Engineer: The target is a PsbP C-terminal domain-containing protein from Planctomycetota.

Target sequence: MPAEFNKLGITFQYPDNWELDEEDALSGRRSVTVVSPGGAFWSISVHPGSTDPVILAEAAVDAMKAEYRELEAEITRETVAGREMVGYDLSFYYLDLTNTASVRCIRTDRATYTLFCQAEDREFEKLHAVFHAMTASFLNNLKPPKSWDPRRSERNGPE

Starting minibinder: SYEGLSDEEILERAGFNKEEIEELKKEAPYSYSDEGIKERRERFRRVMDKYFELLSEEGLAKRLS

Structure prediction before any mutation:
């Protein structure tokens, strides 16, 4: 059975042989990380709902560049579980190996979130579906906006 | 292969088992050693520290000004 995290207004499922790291939450940050046996990780940070997800994504890239000076970043958009996210695909060299990271940011009515994941490339290839499943579990547990803002959007209209 | 599995089924079967980790260690022994994994976690902690610093009130004021 998968493990479930349900704190800080965040709900997601993750593999039960991965390690939960709540050190940031104990220090007052709204962030949580899970770590694979091979040292890959997947992480969520929670920010005020007024926060621009592009600003979050750019701050994440800037923070990564402080540790990995020759990091390559490519802006992307991705839809998972029917929700569009903005972010970056990152590539960098570490410990003589290429590594891949993914930054995805999404604004909702309640909060704006940053999803980080990272692994050495061989592990990343095997974990891609796992990262996607964890991300989908998070997005599927976000409460859908029950009331679309009627002043801004088509109600029942085709898109 | 996860073909045809639901997300929950993928999470139940997910991750490297011990045999797969040992294969990765054969080709990248330091990167998948306990010490290499610890270094990766320490670097990520520094990344997260910087990320939140850039998003502090002061950091955002600089970025948006």

Analyst: All structures and binding effects here are a model's predictions, presumably reasonable guesses, and none is measured.

Engineer: What does E39→D/Y51→V/F52→T do to the binder? E39 grazes target Y94, Y51 hydrogen-bonds to target H47 and T114, and F52 rests on target R29, S31 and H47.

Analyst: Predicted binding hardly changes, so the start remains the parent sequence. The binder shifts, V51 keeps only target A59 and A60, and T52 loses contact. A hydrogen bond from D39 to target Y94 may compensate.

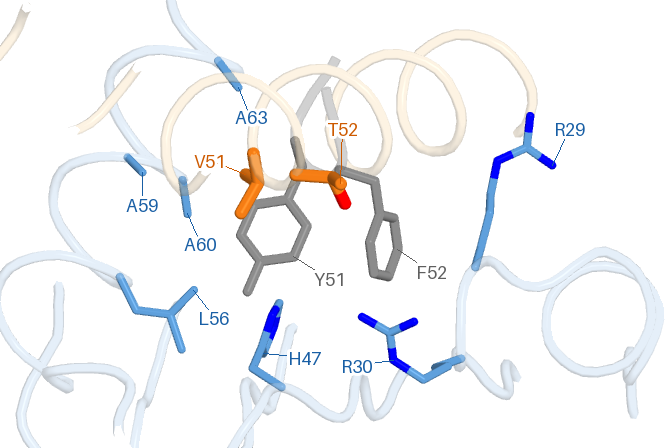
Y51→V/F52→T appears near target R29, H47, A59 and A60, with old side chains gray, new ones orange and target residues blue. Dashes in these pictures mark polar contacts in a single prediction; the text goes by what most predictions agree on, which may be fewer bonds.

Engineer: And R40→K/R46→V/L54→R? R40 hydrogen-bonds to the target backbone at G38 and G39, R46 pairs with target E67, and L54 contacts target A59, D62 and A63.

Analyst: Binding is predicted to stay similar, and nothing carries forward. In a shifted pose, K40 bonds to target Y94 and N99. V46 forfeits a salt bridge while R54 gains one with target D62, perhaps an even trade.

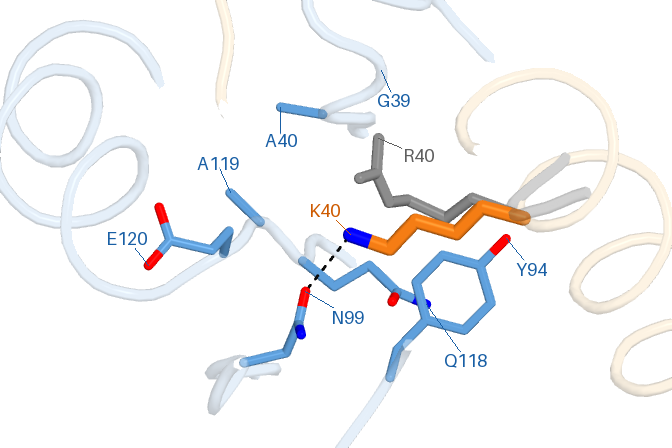
R40→K is shown with target G39, Y94 and N99.

Engineer: What about E27→A/V47→A/L55→P? E27 pairs with target R122, V47 sits against target A63, M64 and E67, and L55 against target L56 and A59.

Analyst: This variant is predicted to diminish binding and is dropped. A27 loses the salt bridge, A47 covers less surface, and P55 makes no lasting contact. Proline may also distort the binder's third helix.

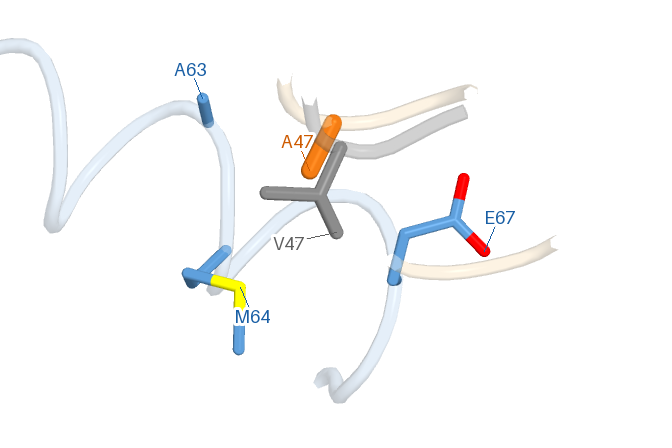
V47→A is shown with target A63, M64 and E67.

Engineer: Next is Y32→K/R40→G/D49→R. Y32 hydrogen-bonds to target E120, R40 to the target backbone, and D49 pairs with target R29.

Analyst: The prediction is level, leaving the parent sequence in place. K32 only brushes target G38, G40 bonds through its backbone to target Y94, and R49 lies against target R29. Another new backbone bond, from binder G36 to target Y94, may offset the losses.

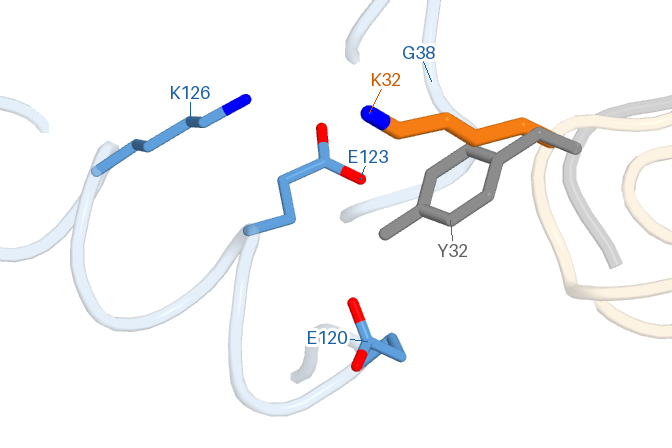
Y32→K is shown with target G38, E120 and E123.

Engineer: How does R46→H/D49→W fare? The old residues form salt bridges with target E67 and R29, respectively.

Analyst: It leaves predicted binding about the same and is not kept. Both replacements still touch those partners, suggesting that neither charge pair is essential.

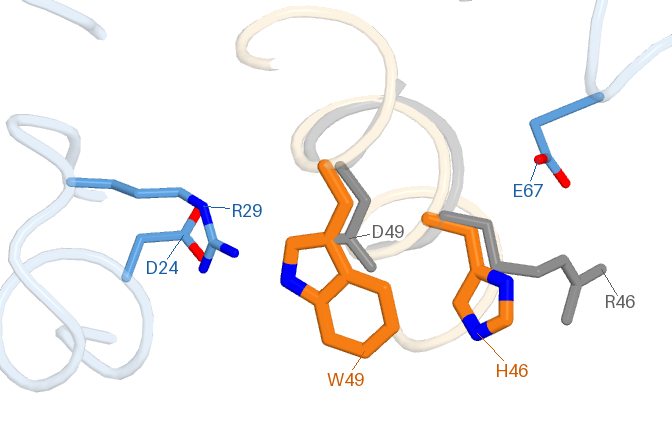
R46→H/D49→W is shown with target E67 and R29.

Engineer: And G36→I/D49→N? G36 hardly reaches target L95, while D49 pairs with target R29.

Analyst: No real change in binding is expected, so the parent sequence stands. I36 meets target L95 and N49 hydrogen-bonds to target R29, but the binder shifts and its N-terminal region loses contacts, possibly cancelling any gain.

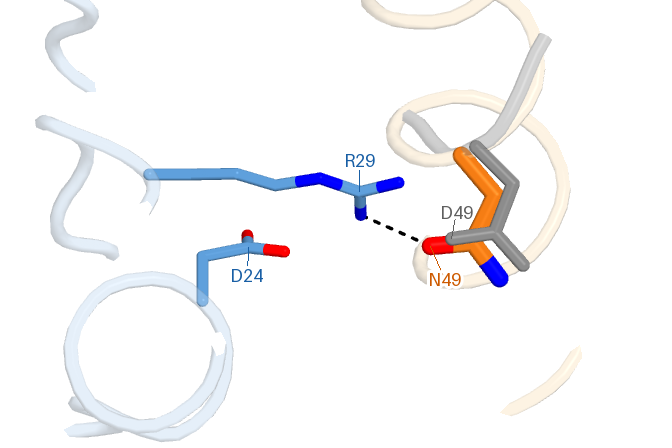
D49→N is shown with target D24 and R29.

Engineer: What of L24→I/R43→K/R63→S? L24 skims target R122, R43 contacts target E67, Y68 and Y94, and R63 pairs with target D62.

Analyst: Modelled binding holds steady, and these mutations are set aside. The pose moves, I24 skims target L127, and S63 loses contact. K43 retains its neighbours and the salt bridge to target E67, so lysine seems an adequate substitute.

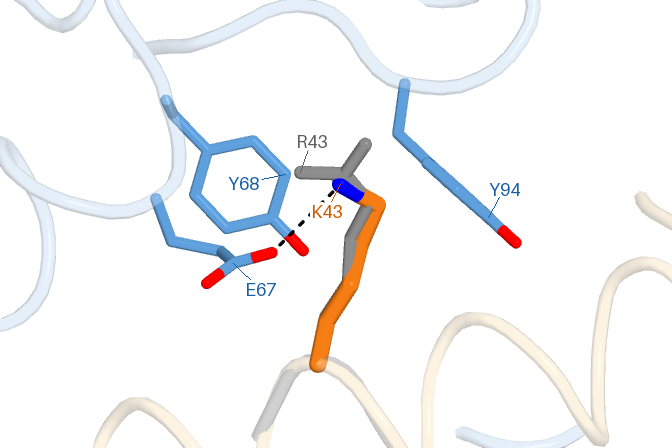
R43→K is shown with target E67, Y68 and Y94.

Engineer: Then D49→K/F52→P? D49 pairs with target R29, and F52 covers target R29, S31 and H47.

Analyst: The pair is predicted to diminish binding and is discarded. Both new residues make only glancing contact. Since arginine at 49 and threonine at 52 are tolerated in other variants, proline disrupting the helix is a plausible cause.

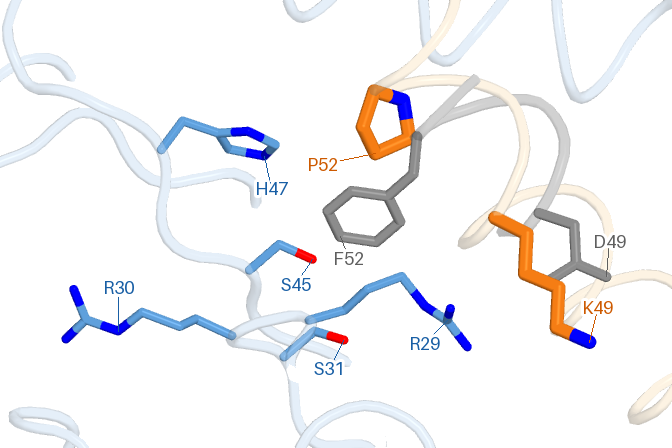
D49→K/F52→P is shown with target R29, S31 and H47.

Engineer: What about A28→N/R40→Q? A28 just reaches target L97, and R40 bonds to target G38 and G39 while touching target Y94.

Analyst: This is predicted to boost binding and becomes the parent sequence. N28 settles against target L97, while Q40 contacts target F41 and hydrogen-bonds to target Y94 and N99. Closer contact here may help, though neither mutation can take sole credit.

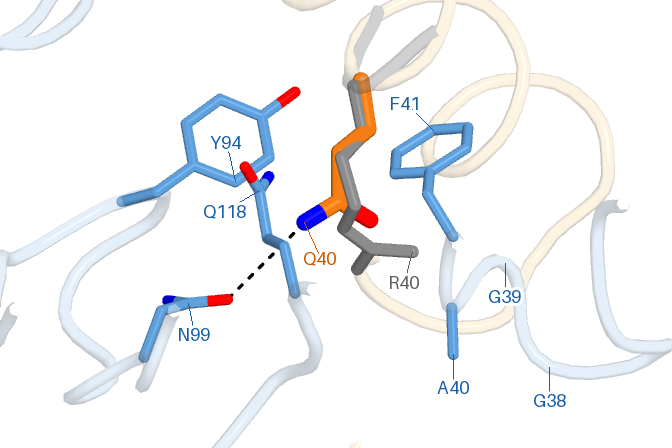
R40→Q is shown with target F41, Y94 and N99.

Engineer: And D7→E/S31→N? D7 touches target A133, and S31 grazes target L95 and L97.

Analyst: Predicted binding barely moves, so neither is adopted. E7 keeps the same partner, and N31 adds contact with target L97, apparently too little to matter here.

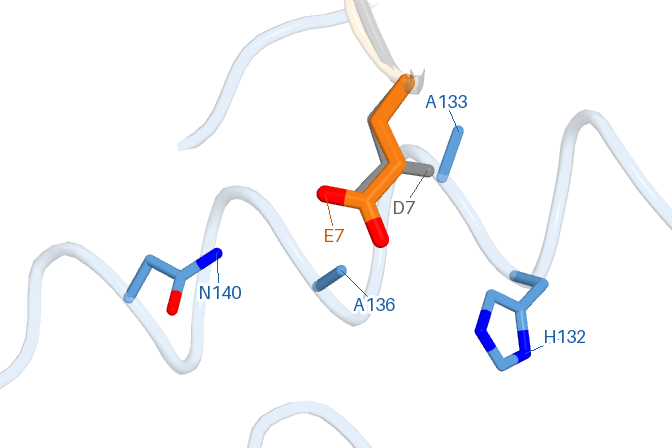
D7→E is shown with target H132 and A133.

Engineer: How about F16→K/S31→N/Q40→R? F16 now has no stable target contact, S31 grazes target L95 and L97, and Q40 bonds to target Y94 and N99.

Analyst: Together they are predicted to boost binding, giving a new parent sequence. N31 meets target L97, and R40 regains the backbone of target G38 and G39. K16 stays off the target, where lysine may suit solvent better than phenylalanine. With position 40 reverted and S31→N neutral earlier, the gain may depend on the combination.

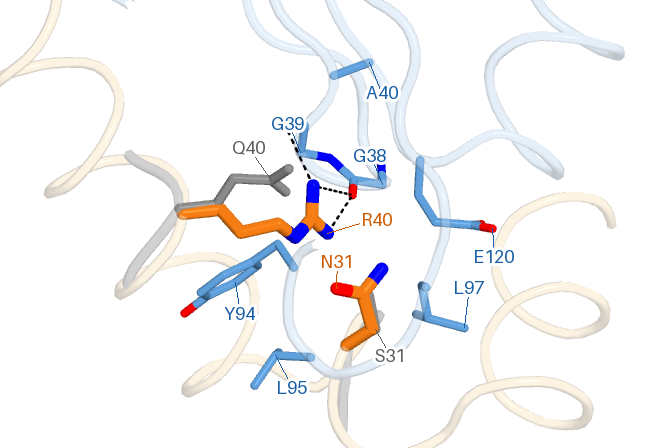
S31→N/Q40→R is shown with target G38, G39, Y94 and L97.

Engineer: Next is E8→S/Y51→F/F52→E. E8 touches target P2, Y51 bonds to target H47 and T114, and F52 covers target R29, S31 and H47.

Analyst: Binding is computed to be comparable, and the parent sequence stays. S8 and E52 make little contact. F51 fills the same site without hydrogen bonds, suggesting that the hydroxyl is dispensable.

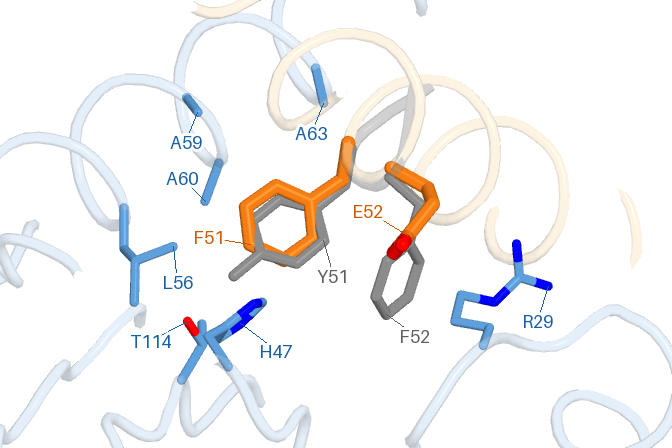
Y51→F/F52→E is shown with target R29, H47, A59 and T114.

Engineer: And N28→P/N31→P/K50→R? Both asparagines touch target L97, and K50 lies on target A63 and A66.

Analyst: These are predicted to diminish binding sharply and are rejected. Both prolines still touch target L97, P28 adds target R122, and R50 keeps target A63. The contacts do not explain the drop, though two prolines might strain the binder's loop.

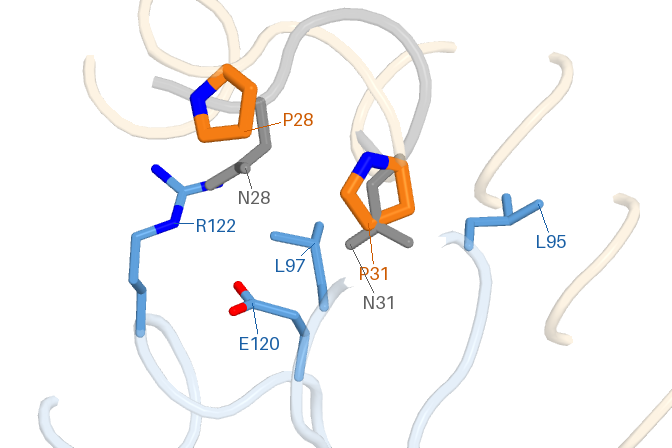
N28→P/N31→P is shown with target L97 and R122.

Engineer: What does L11→Q/F44→L/R46→G do? L11 nestles among target P2, Q13, P15 and A133, F44 among target T33, F41, S43 and F116, and R46 pairs with target E67.

Analyst: It is predicted to greatly diminish binding, so it goes no further. Q11 turns toward target D16, L44 retains only target F41, and G46 nearly loses contact. Weakening two hydrophobic anchors is the likely cost, and glycine may loosen the helix.

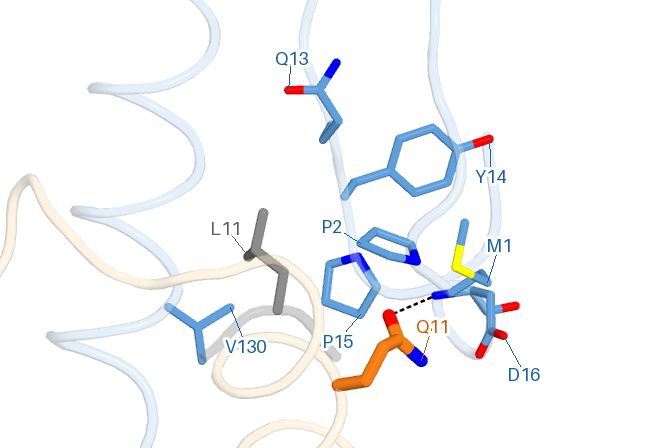
L11→Q is shown with target P2, P15 and D16.

Engineer: And R43→F/F52→V/R63→L? R43 binds target E67 and Y94, F52 covers target R29, S31 and H47, and R63 pairs with target E58 and D62.

Analyst: The set is predicted to diminish binding and is left behind. F43 keeps some packing but no polar bonds, V52 loses contact, and L63 only brushes the target. Positions 52 and 63 tolerate lost contacts elsewhere, so the missing charge at 43 is my suspect.

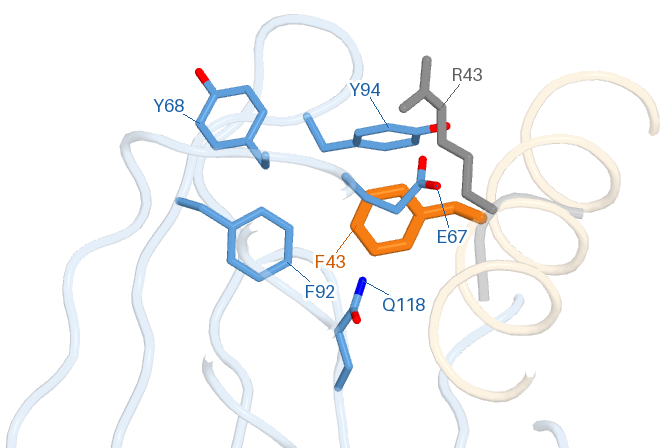
R43→F is shown with target E67, Y68 and Y94.

Engineer: What about N28→E/M48→V/R63→W? N28 touches target L97, M48 touches target F116, and R63 pairs with target E58 and D62.

Analyst: The modelled effect on binding is negligible, so the parent sequence is retained. E28 pairs with target R122, and W63 spreads over target I55, E58, A59 and D62. These gains may balance the lost salt bridges at 63 and V48's withdrawal from target F116.

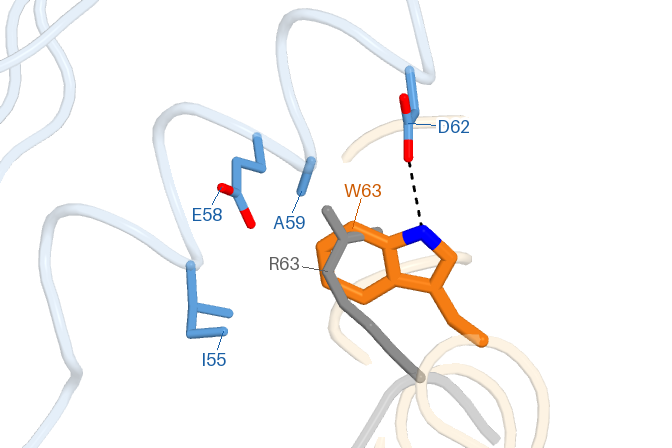
R63→W is shown with target I55, E58, A59 and D62.

Engineer: How does I10→F/E20→Y/I37→T fare? I10 contacts target A129, V130 and A133, E20 touches target K126, and I37 lies on target G38 and G39.

Analyst: They are predicted to diminish binding and are not kept. Y20 gains a hydrogen bond to target E123, but F10 loses target A133 and T37 scarcely reaches target G38. Isoleucine may fit both surfaces better.

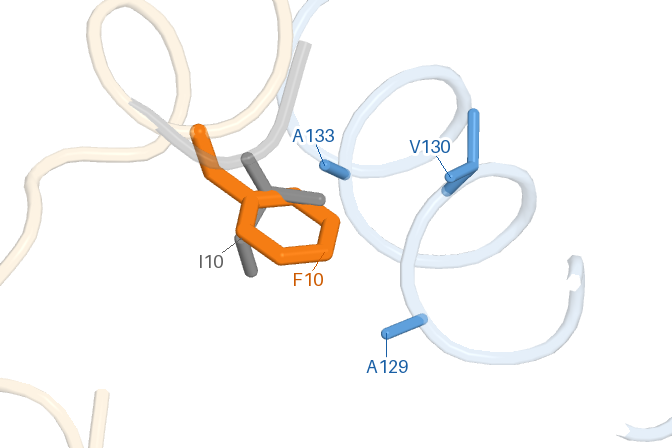
I10→F is shown with target A129, V130 and A133.

Engineer: And E12→K/I37→L/R45→K? E12 bonds to the target's M1 backbone, I37 lies on target G38 and G39, and R45 pairs with target D21, E23 and D24.

Analyst: This variant is predicted to diminish binding, so the parent sequence stays. K12 and L37 hardly engage, and K45 pairs only with target E23. Arginine's broad charged group probably spans this acidic cluster better, though the other losses may contribute.

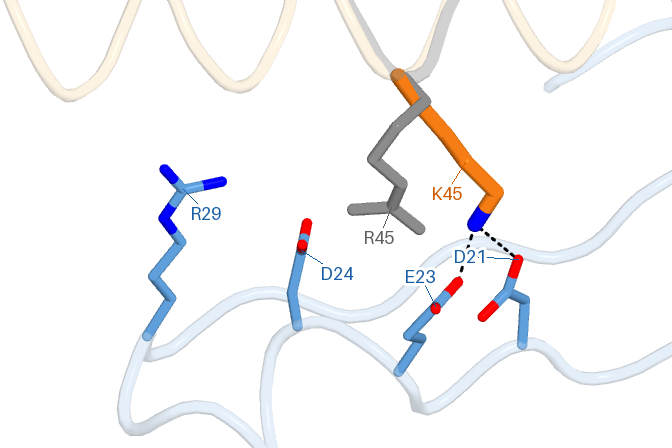
R45→K is shown with target D21, E23 and D24.

Engineer: What of L11→S/E23→Y/F52→Y? L11 sits among target P2, Q13, P15 and A133, binder E23 pairs with target K126, and F52 covers target R29, S31 and H47.

Analyst: The combination is predicted to diminish binding and is dropped. Y52 adds a hydrogen bond to target S45, but Y23 loses the salt bridge and S11 disengages. Nearby binder residues lose contacts too, as with glutamine at 11, suggesting that leucine anchors the first helix.

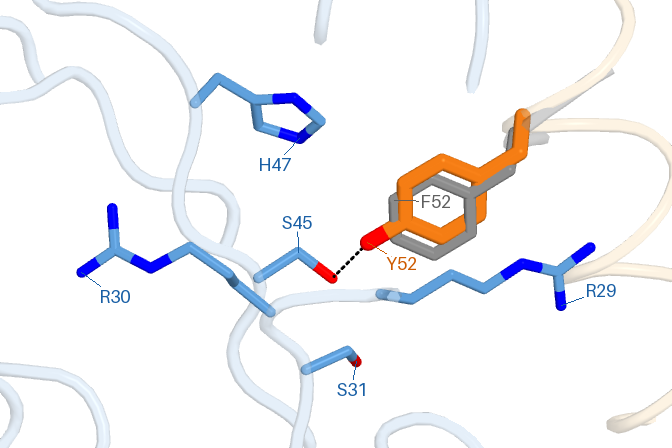
F52→Y is shown with target R29, S45 and H47.

Engineer: Which design comes out best?

Analyst: The one carrying F16→K/A28→N/S31→N, which together are predicted to boost binding greatly over the start.

Final sequence: SYEGLSDEEILERAGKNKEEIEELKKENPYNYSDEGIKERRERFRRVMDKYFELLSEEGLAKRLS

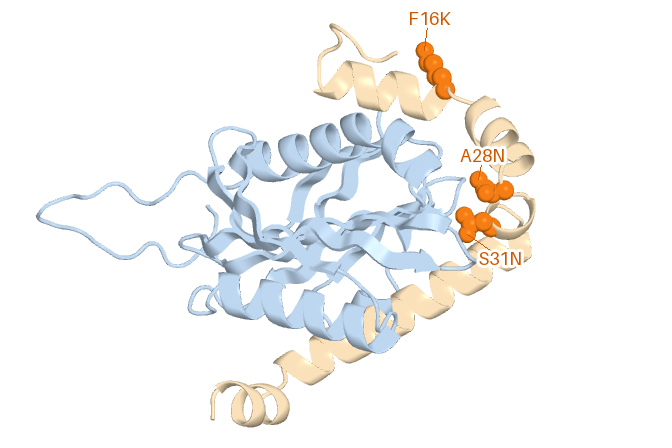
The final complex shows the target in pale blue, the binder in pale orange and side chains changed from the start as orange spheres.

Engineer: So what does this target want?

Analyst: The predictions favor hydrophobic anchors on the binder: I10 and L11 near target P15 and A133, I37 on target G38 and G39, F44 against target F41 and F116, and V47 and L55 along the target helix spanning L56 to E67. They also favor a positive residue at 43 for target E67, arginine at 45 for the acidic cluster, and asparagines at 28 and 31 beside target L97, though glutamate also serves at 28. Binder positions 40, 46, 49, 51, 52 and 63 appear more forgiving. Avoid polar replacements for binder L11, shrinking the anchors, and prolines in the third helix or the loop before it. Because the mutations come in groups, each preference remains an inference.